A lone phenylalanine supplied the only aromatic side chain in the site studied on the bacterial ribonuclease VapC. Around it lay a mostly helical surface, in which leucines and other nonpolar residues were interspersed with acidic ones. The binder was an antibody Fv, made up of heavy chain (HC) and light chain (LC) variable domains.

The target sequence was: MMVHLDTSVLVDALTGARRSFPPLERAVSRGHVIAISALALYEWVRGPRTPEEREDQEALLPSGEARGFGPAEAVRAADLYRALKRARGRDMDIAIAACALEHGARLWTLNPDDFQDIPGLRLYGDELKG

The starting design was: VH: QVQLVQSGAEVKKPGSSVKVSCKASGYTPVIYIISWVRQAPGQGLEWIGGIITYYGRTNYNAKFQGRVTITVDKSTTTAYMELSSLRSEDTAVYFCARSELPLRGIAFGVWGQGTTVTVSS VL: DIQMTQSPSSLSASVGDRVTITCKASQSISNRLAWYQQKPGKAPKFLIYAASKLQSGVPDRFSGSGSGTDFTLTISSLQPEDFATYFCQQSSLYSTTFGQGTKLEIK

In silico complex, binder last:
């Protein structure tokens, strides 16, 4: 299946203790397709990344293959924004969720509570048990 | 302990192709990079290209673009480099090398023993 | 592409000498530089990554420094087994280049 990583998983996989890297390798070995949106890429690159961490991200998830945020994603993000009771201050998360929905992907996040109210969004998590 | 074992020496005529193999033995991670580097007699090291094995994604030195193909057979943990339209200046030792993720600045930590390719008429 | 220029092209030194080899990048590469040692007829041996970090098993007489465009490999007390050709590498995933090499000869 296709799985979009949000920035929380990408950071946890490639920086610090890299706690999310073993589950990410397992997902790949099981045949899942991992990807990031251009929005998650933006959040990753604007953060405090070392050159080594950037190279690891380019090897694993090349910037040129990041999933775009085009008109279809924009319309879906706006529809989600208007449908949510508490959308204010969540523009980036809503846009990332819209990108996952438009690509038929599950979203992988370390902050599932931030996404649980988004209609139609499926989270990736239970398949990582092991 | 990981070793990279390459195929044996080749003697080729100009205009032909060569396919060099690089087989990993020992532990092999899920995500790794195989790169190919050559060294002409008495010369320095020249990067040819590389492949990320998990995606099969390749990058080539522009000098070799159109003449080189790098592939991996995951079932045998064997990478291949095929160079076509051979010329005498392609005479060199061809090395494979491996990098793993998370990488140490994409350095080549494990090298094969090298494969001598001689192109002569 | 990023050009890597080593200096000197060759040098001679005696056992016990301090030896310095430099490597210059045509544009900033931050710390993405590796050093290799190669003896005749052998594959290169990995010495240093990220400009200054020593690979496991490499003697601590080897050290690296530098960032940006100017990098240095230093051997603090030269040993007979250190005669070899040394290469720097701009260590990038999708486009990498080597310096032309520095041949170190022991007097």
């Amino acid at each position: 299946m296709m799985v979009h990583l949000d920035t929380s998983v990408l950071v946890d996989a490639l920086t610090g203790a890299r706690r999310s890297f073993p589950p990410l390798e397992r997902a790949v070995s099981r045949g899942h397709v991992i990807a990031i949106s251009a929005l998650a890429l933006y959040e990753w690159v604007r953060g405090p990344r070392t050159p080594e961490e950037r190279e690891d991200q380019e090897a694993l998830l090349p910037s040129g293959e990041a999933r775009g945020f085009g008109p279809a994603e924009a319309v879906r993000a706006a529809d989600l924004y208007r449908a949510l009771k508490r959308a204010r201050g969540r523009d980036m998360d809503i846009a990332i969720a819209a990108c996952a929905l438009e690509h038929g992907a599950r979203l992988w996040t370390l902050n599932p509570d931030d996404f649980q109210d988004i209609p139609g969004l499926r989270l990736y998590g239970d398949e990582l048990k092991g | 302990q990981v070793q990279l074992v390459q195929s044996g020496a080749e003697v080729k005529k100009p205009g032909s192709s060569v396919k060099v193999s690089c087989k990993a033995s020992g532990y092999t991670p899920v995500i790794y990079i195989i790169s190919w580097v050559r060294q002409a007699p008495g010369q320095g090291l020249e990067w040819i290209g590389g492949i990320i094995t998990y995606y099969g994604r390749t990058n080539y030195n522009a000098k070799f673009q159109g003449r080189v193909t790098i592939t991996v057979d995951k079932s045998t943990t064997t990478a291949y480099m095929e160079l076509s339209s051979l010329r005498s200046e392609d005479t060199a030792v061809y090395f494979c090398a491996r990098s793993e993720l998370p990488l140490r600045g994409i350095a080549f930590g494990v090298w094969g023993q090298g494969t001598t390719v001689t192109v002569s008429s | 592409d990023i050009q890597m220029t080593q200096s000197p092209s060759s040098l001679s030194a005696s056992v016990g000498d301090r030896v310095t080899i430099t490597c210059k990048a045509s544009q900033s590469i931050s710390n993405r530089l590796a050093w290799y040692q190669q003896k005749p007829g052998k594959a290169p041996k990995f010495l240093i990554y990220a400009a200054s970090k020593l690979q496991s098993g490499v003697p601590d007489r080897f050290s690296g420094s530098g960032s940006g465009t100017d990098f240095t490999l230093t051997i603090s007390s030269l040993q007979p087994e250190d005669f070899a050709t040394y290469f720097c590498q701009q260590s990038s995933l999708y486009s990498t280049t080597f310096g032309q090499g520095t041949k170190l000869e022991i007097k």

Numbering runs sequentially along each chain rather than by an antibody scheme, and residues without HC or LC belong to the target. Nothing was measured in the laboratory: every structure and every outcome came from computation.

In the starting model, HC V30 of CDR-H1 lay against E25 and S29, CDR-H2 reached V28 and the stretch from A59 to E65, and CDR-H3 met R18, F21, D56 and A59. The light chain touched the helix bearing P51, E55 and E58. Each round introduced one mutation into the parent sequence, meaning the best design at that point.

## Round 1: LC S30K

LC S30K put a lysine in place of a CDR-L1 serine that only grazed P51. The calculation was indifferent, and the parent sequence was kept. Lysine made the same marginal contact, suggesting that its charge found no partner at this edge of the site.

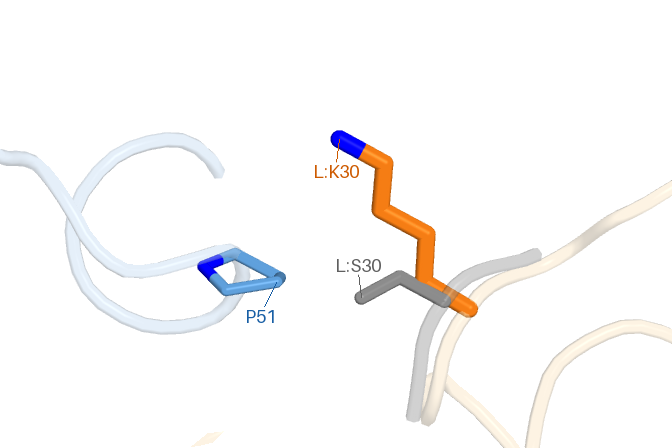
LC S30K beside P51, with the old side chain in gray, the new one in orange and the target in blue. In every panel, a dashed line is a polar contact in that particular model; some don't hold up in repeat predictions, and the text doesn't count them.

## Round 2: LC Y94M

In CDR-L3, LC Y94M replaced a tyrosine that had no persistent contact with the target. The mutation was neither favored nor disfavored. Methionine also failed to engage, and the accompanying loss of contact between HC L101 and D56 carried no evident cost.

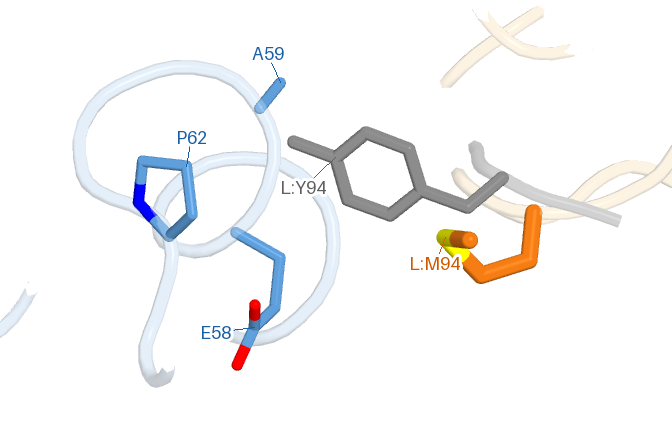
LC Y94M, shown with E58, A59 and P62.

## Round 3: HC L101N

HC L101N introduced a polar amide into CDR-H3, where leucine had rested on D56 and A59. The calculation rated it about level with the parent sequence, which was retained. The binder adopted a different pose, with asparagine lying against L60 and hydrogen bonding to the backbone of A59 and L60. These bonds may have compensated for the leucine's packing.

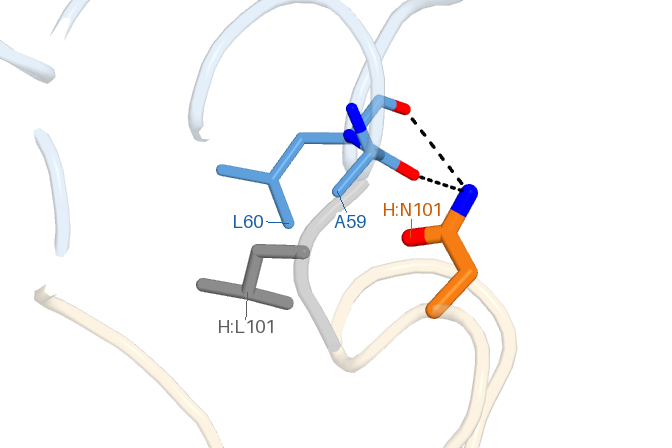
HC L101N with A59 and L60, the old binder superposed on the new pose.

## Round 4: LC Y94I

LC Y94I exchanged the unengaged CDR-L3 tyrosine for a branched aliphatic residue. No preference emerged from the calculation. Isoleucine formed no lasting contact either, which probably explained the lack of effect.

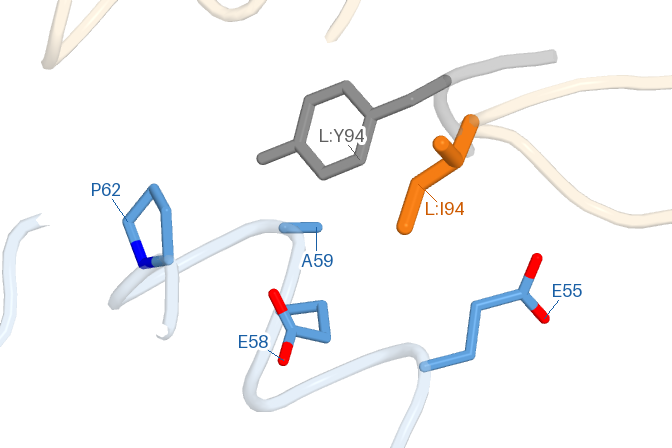
LC Y94I near E55, E58, A59 and P62.

## Round 5: LC Y94W

The same tyrosine, still without a steady partner, was enlarged by LC Y94W. The computed outcome was essentially unchanged, and the starting design remained the parent sequence. Tryptophan reached A59, but neighboring LC L93 lost its contact with E58, so the gain and loss may have canceled.

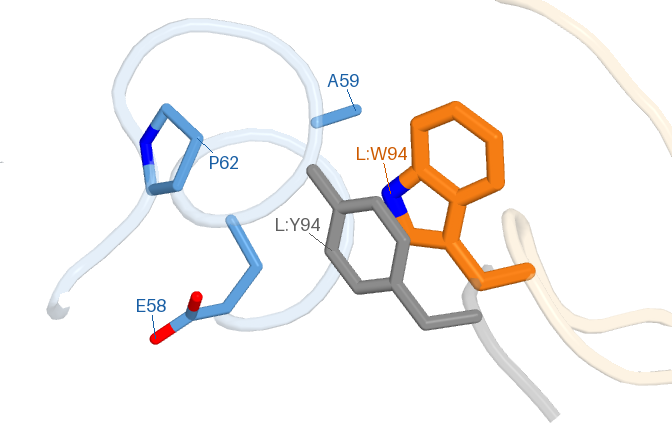
LC Y94W alongside E58, A59 and P62.

## Round 6: HC Y54H

HC Y54H placed a smaller ring at a CDR-H2 position where tyrosine had leaned on V28. This mutation was favored by the calculation and entered the parent sequence. Histidine settled against L60 and hydrogen bonded to its backbone, while HC I31 gained contact with F21. Carbonyls near the end of a helix often lack partners, and a compact ring with an NH donor plausibly suited this one.

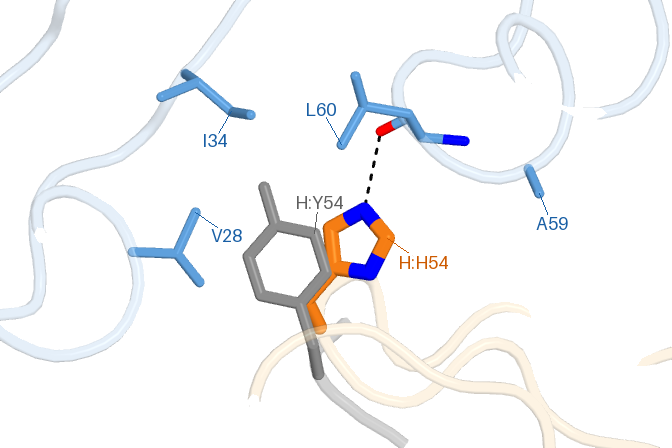
HC Y54H among V28, I34, A59 and L60.

## Round 7: LC L93R

LC L93R substituted arginine for the CDR-L3 leucine that covered E58 and A59. The calculation strongly disfavored it. Despite the acidic surface, arginine held no steady contact, and gains by LC N31 (a hydrogen bond to E52) and LC R32 (packing against E55) did not compensate. Nonpolar fit apparently mattered more here than complementary charge.

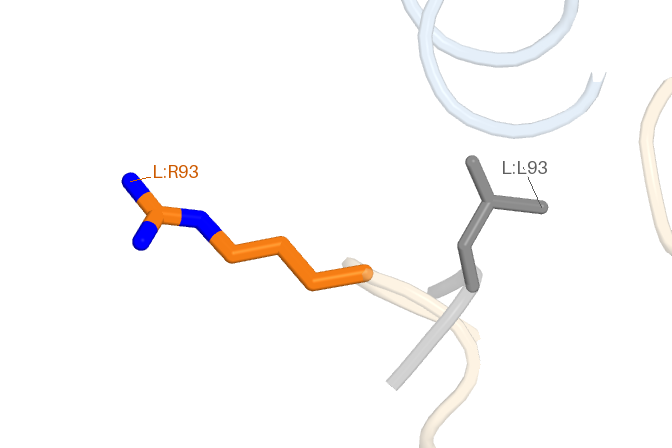
LC L93R with the old binder superposed on the new pose, and no target residue near enough to be drawn.

## Round 8: HC V30R

In CDR-H1, HC V30R replaced a valine nestled against E25, V28 and S29. The variant was heavily disfavored. It could not be placed on the target with confidence, leaving no contacts to interpret, although a long, charged side chain may simply not have fitted so close to the helix.

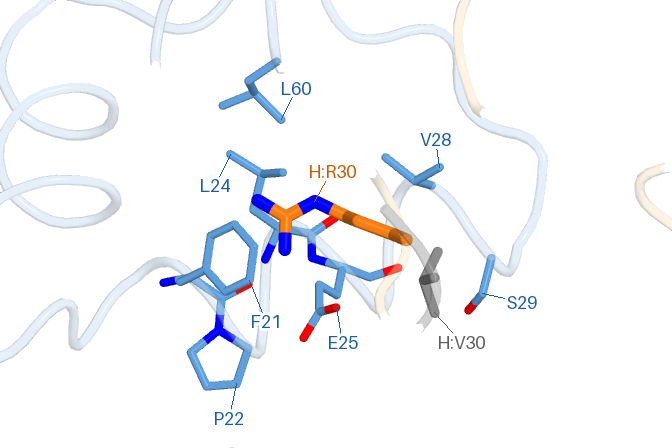
HC V30R overlaid on the parent pose, with nearby residues including F21, E25, V28 and S29.

## Round 9: HC P102K

HC P102K changed the CDR-H3 proline that lay against R18 to lysine. It was disfavored by a wide margin, and no reliable pose emerged. Repulsion from R18 was one possible cause, and loss of the proline's backbone constraint was another.

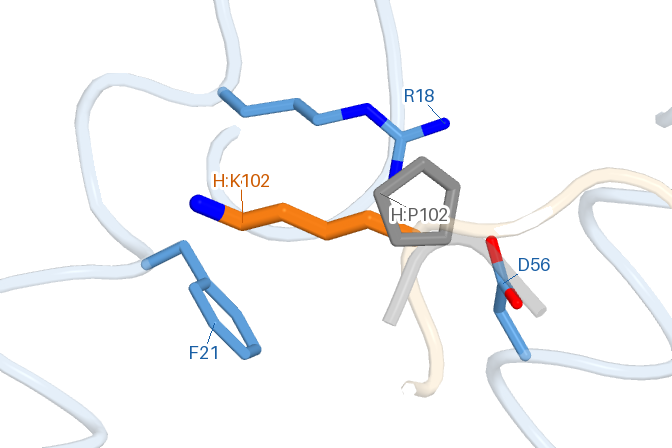
HC P102K overlaid on the parent pose, with R18, F21 and D56.

## Round 10: HC P102D

HC P102D put a negative charge where the proline had met R18. This too was strongly disfavored by the calculation. Aspartate merely brushed R18 and F21, and the pose shifted. LC R32 gained contact with E52 and LC Y94 with E58, but HC I31 left F21, HC Y55 left P62 and HC I106 left E55. Since either charge fared badly, removal of the proline seemed the likelier cause.

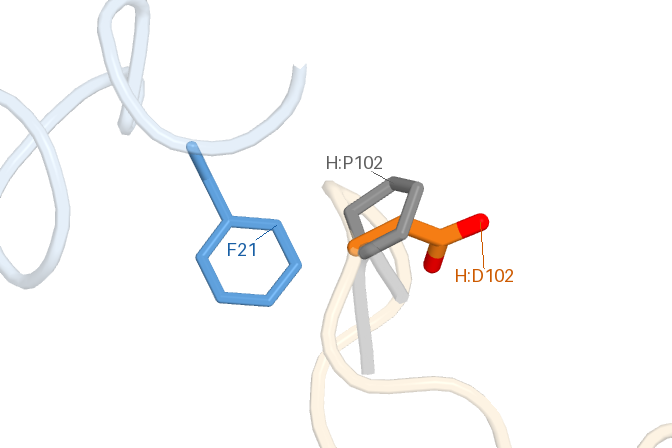
HC P102D with F21, the old binder superposed on the new pose.

## Round 11: HC Y55W

HC Y55W enlarged a CDR-H2 tyrosine that, in the current parent sequence, lay across L61, P62 and E65. The calculation disfavored the exchange. Tryptophan instead contacted V28 and L60 and hydrogen bonded to the A59 backbone, while LC R32 gained P51 and HC I31 lost F21. The new interactions were presumably worth less than the packing given up.

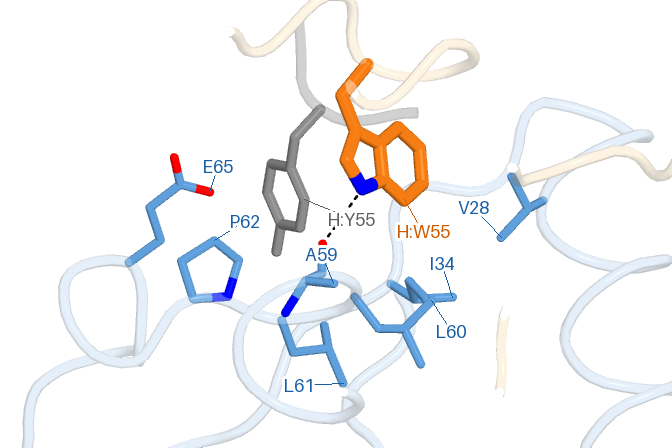
HC Y55W with surrounding residues including V28, A59, L60, L61, P62 and E65.

## Round 12: HC P102T

With HC P102T, a small, uncharged threonine replaced the proline next to R18. The variant was sharply disfavored and yielded no dependable pose. An added charge was therefore not needed to upset this position.

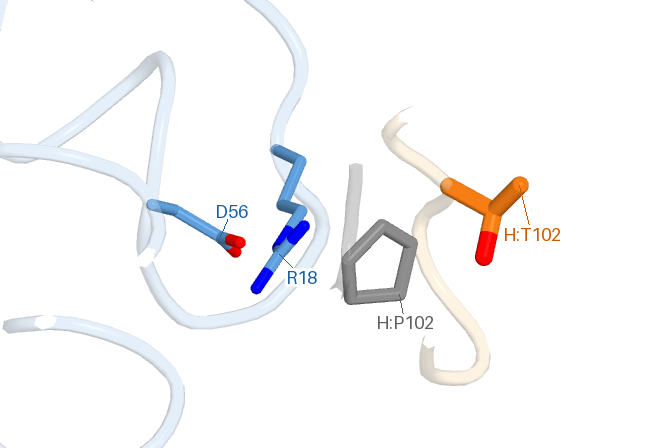
HC P102T, shown with R18 and D56.

## Round 13: HC L101Y

HC L101Y introduced an aromatic ring at the CDR-H3 leucine, which now touched F21 and D56. The parent sequence was greatly favored over this variant. No trustworthy pose was obtained, so crowding by the larger side chain remained a conjecture, though one consistent with the earlier tolerance of asparagine.

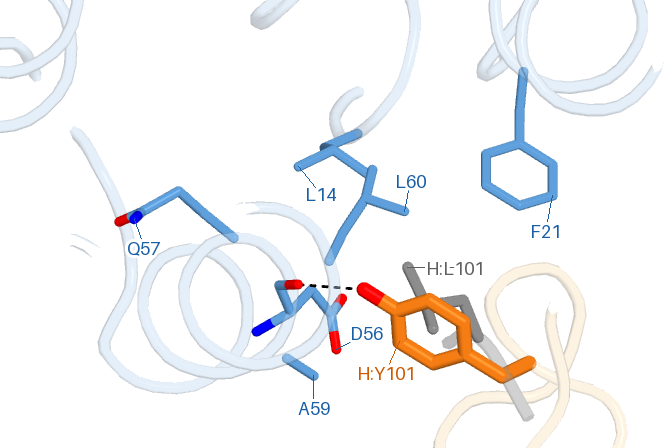
HC L101Y among L14, F21, D56, Q57, A59 and L60.

## Round 14: HC P102V

HC P102V swapped the proline contacting R18 for a nonpolar residue of similar size. The calculation disfavored it severely, and the placement of the binder was uncertain. Size and hydrophobicity thus seemed insufficient without the ring that restricts proline's backbone.

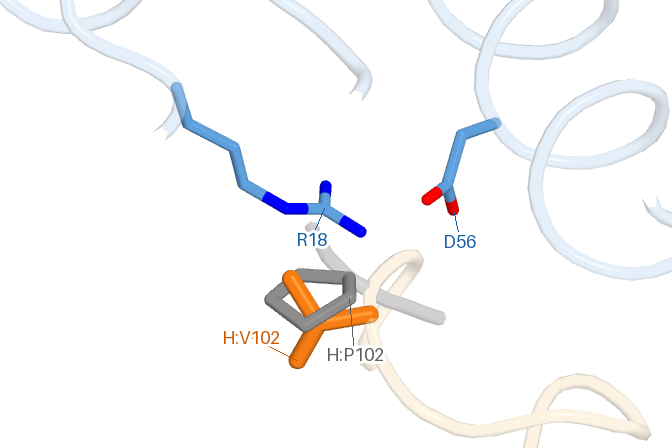
HC P102V overlaid on the parent pose, beside R18 and D56.

## Round 15: HC L101I

HC L101I converted the leucine against F21 and D56 into its isomer, moving the branch point toward the backbone. Favored by the calculation, it joined HC Y54H in the parent sequence. Isoleucine kept those contacts and also reached L60, while HC H54 gained a hydrogen bond to the A59 backbone. Its shape probably fitted the nonpolar patch of F21 and L60 better, helping CDR-H2 to seat.

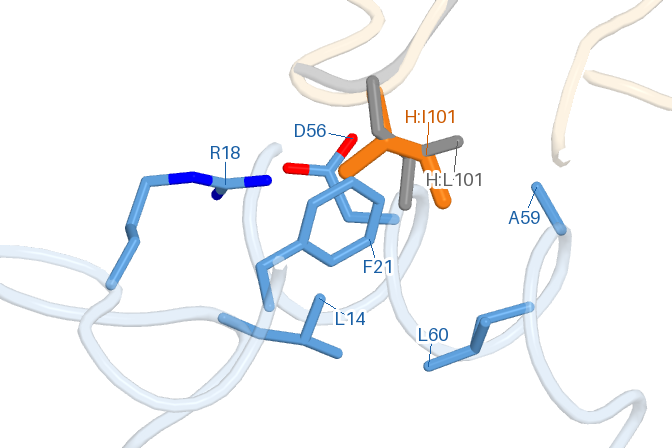
HC L101I among L14, R18, F21, D56, A59 and L60.

## Round 16: HC P102G

In the updated parent sequence, HC P102G removed the proline ring that rested on R18. The mutation was strongly disfavored. Glycine hydrogen bonded to R18 through its backbone, HC R57 gained P62, and HC I31 traded F21 for V28. Adjacent HC L103, however, lost its packing against E55 and its backbone hydrogen bond to D56, as might be expected if the loop had become too flexible.

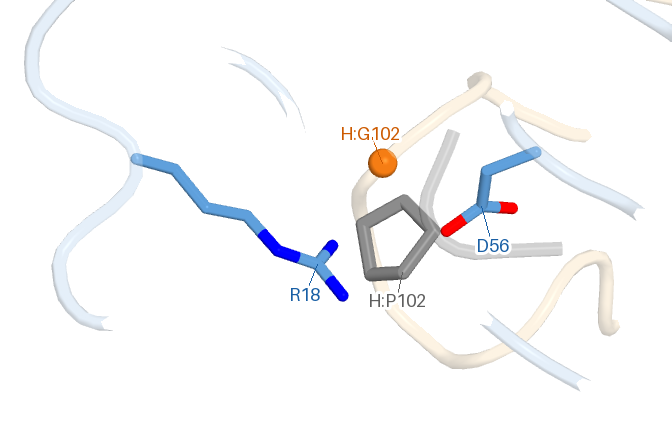
HC P102G next to R18 and D56.

## Round 17: HC I52G

HC I52G deleted the CDR-H2 side chain that sat on A59. The calculation disfavored this by a large margin. Glycine made no stable contact and the pose moved, so that HC H54 lost its hydrogen bonds to the A59 and L60 backbone and HC L103 parted from E55. The isoleucine had likely acted as a support for these interactions.

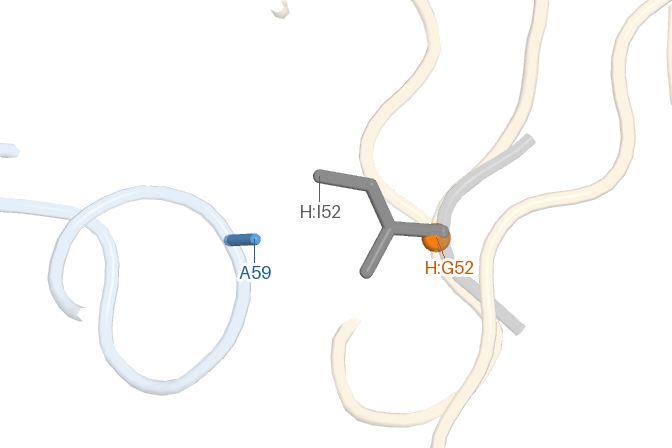
HC I52G, shown with A59.

## The resulting design and the preferences of the site

The best design carried HC Y54H and HC L101I: VH: QVQLVQSGAEVKKPGSSVKVSCKASGYTPVIYIISWVRQAPGQGLEWIGGIITHYGRTNYNAKFQGRVTITVDKSTTTAYMELSSLRSEDTAVYFCARSEIPLRGIAFGVWGQGTTVTVSS VL: DIQMTQSPSSLSASVGDRVTITCKASQSISNRLAWYQQKPGKAPKFLIYAASKLQSGVPDRFSGSGSGTDFTLTISSLQPEDFATYFCQQSSLYSTTFGQGTKLEIK

It was strongly favored over the starting design by the calculation, although its interface was predicted with only moderate confidence.

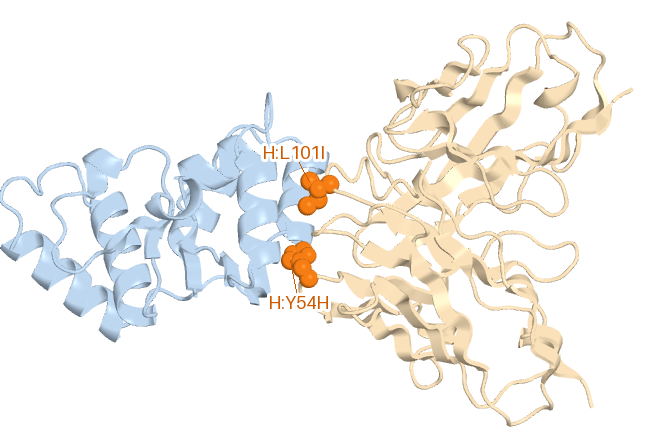
The whole final complex, with the target in pale blue, the binder in pale orange and the HC Y54H and HC L101I side chains as orange spheres.

The predictions favored a binder that covered F21, A59 and L60 with compact nonpolar side chains and offered hydrogen bonds to the nearby target backbone. Isoleucine at HC 101 and histidine at HC 54 served these roles best among the residues tried, supported by HC I52 and LC L93 over A59 and by the small HC V30 against E25, V28 and S29. Tyrosine was preferred to tryptophan at HC 55, across L61, P62 and E65. Proline at HC 102 was favored over every replacement tested, probably because it shaped CDR-H3 against R18 and D56. HC I31, HC L103, HC I106 and the salt bridge from LC R32 to E55 also belonged to the modelled interface, but were never varied.

The calculation disfavored added bulk at HC 55 or HC 101, removal of the HC 52 side chain, and arginine in place of the nonpolar residues at HC 30 or LC 93, even with glutamates nearby. LC 30 and LC 94 tolerated substitution in the starting design without benefit, although LC Y94 hydrogen bonded to E58 in the final model. Overall, predicted binding to this acidic site improved through modest changes in shape and hydrogen bonding, and none of the added charges helped.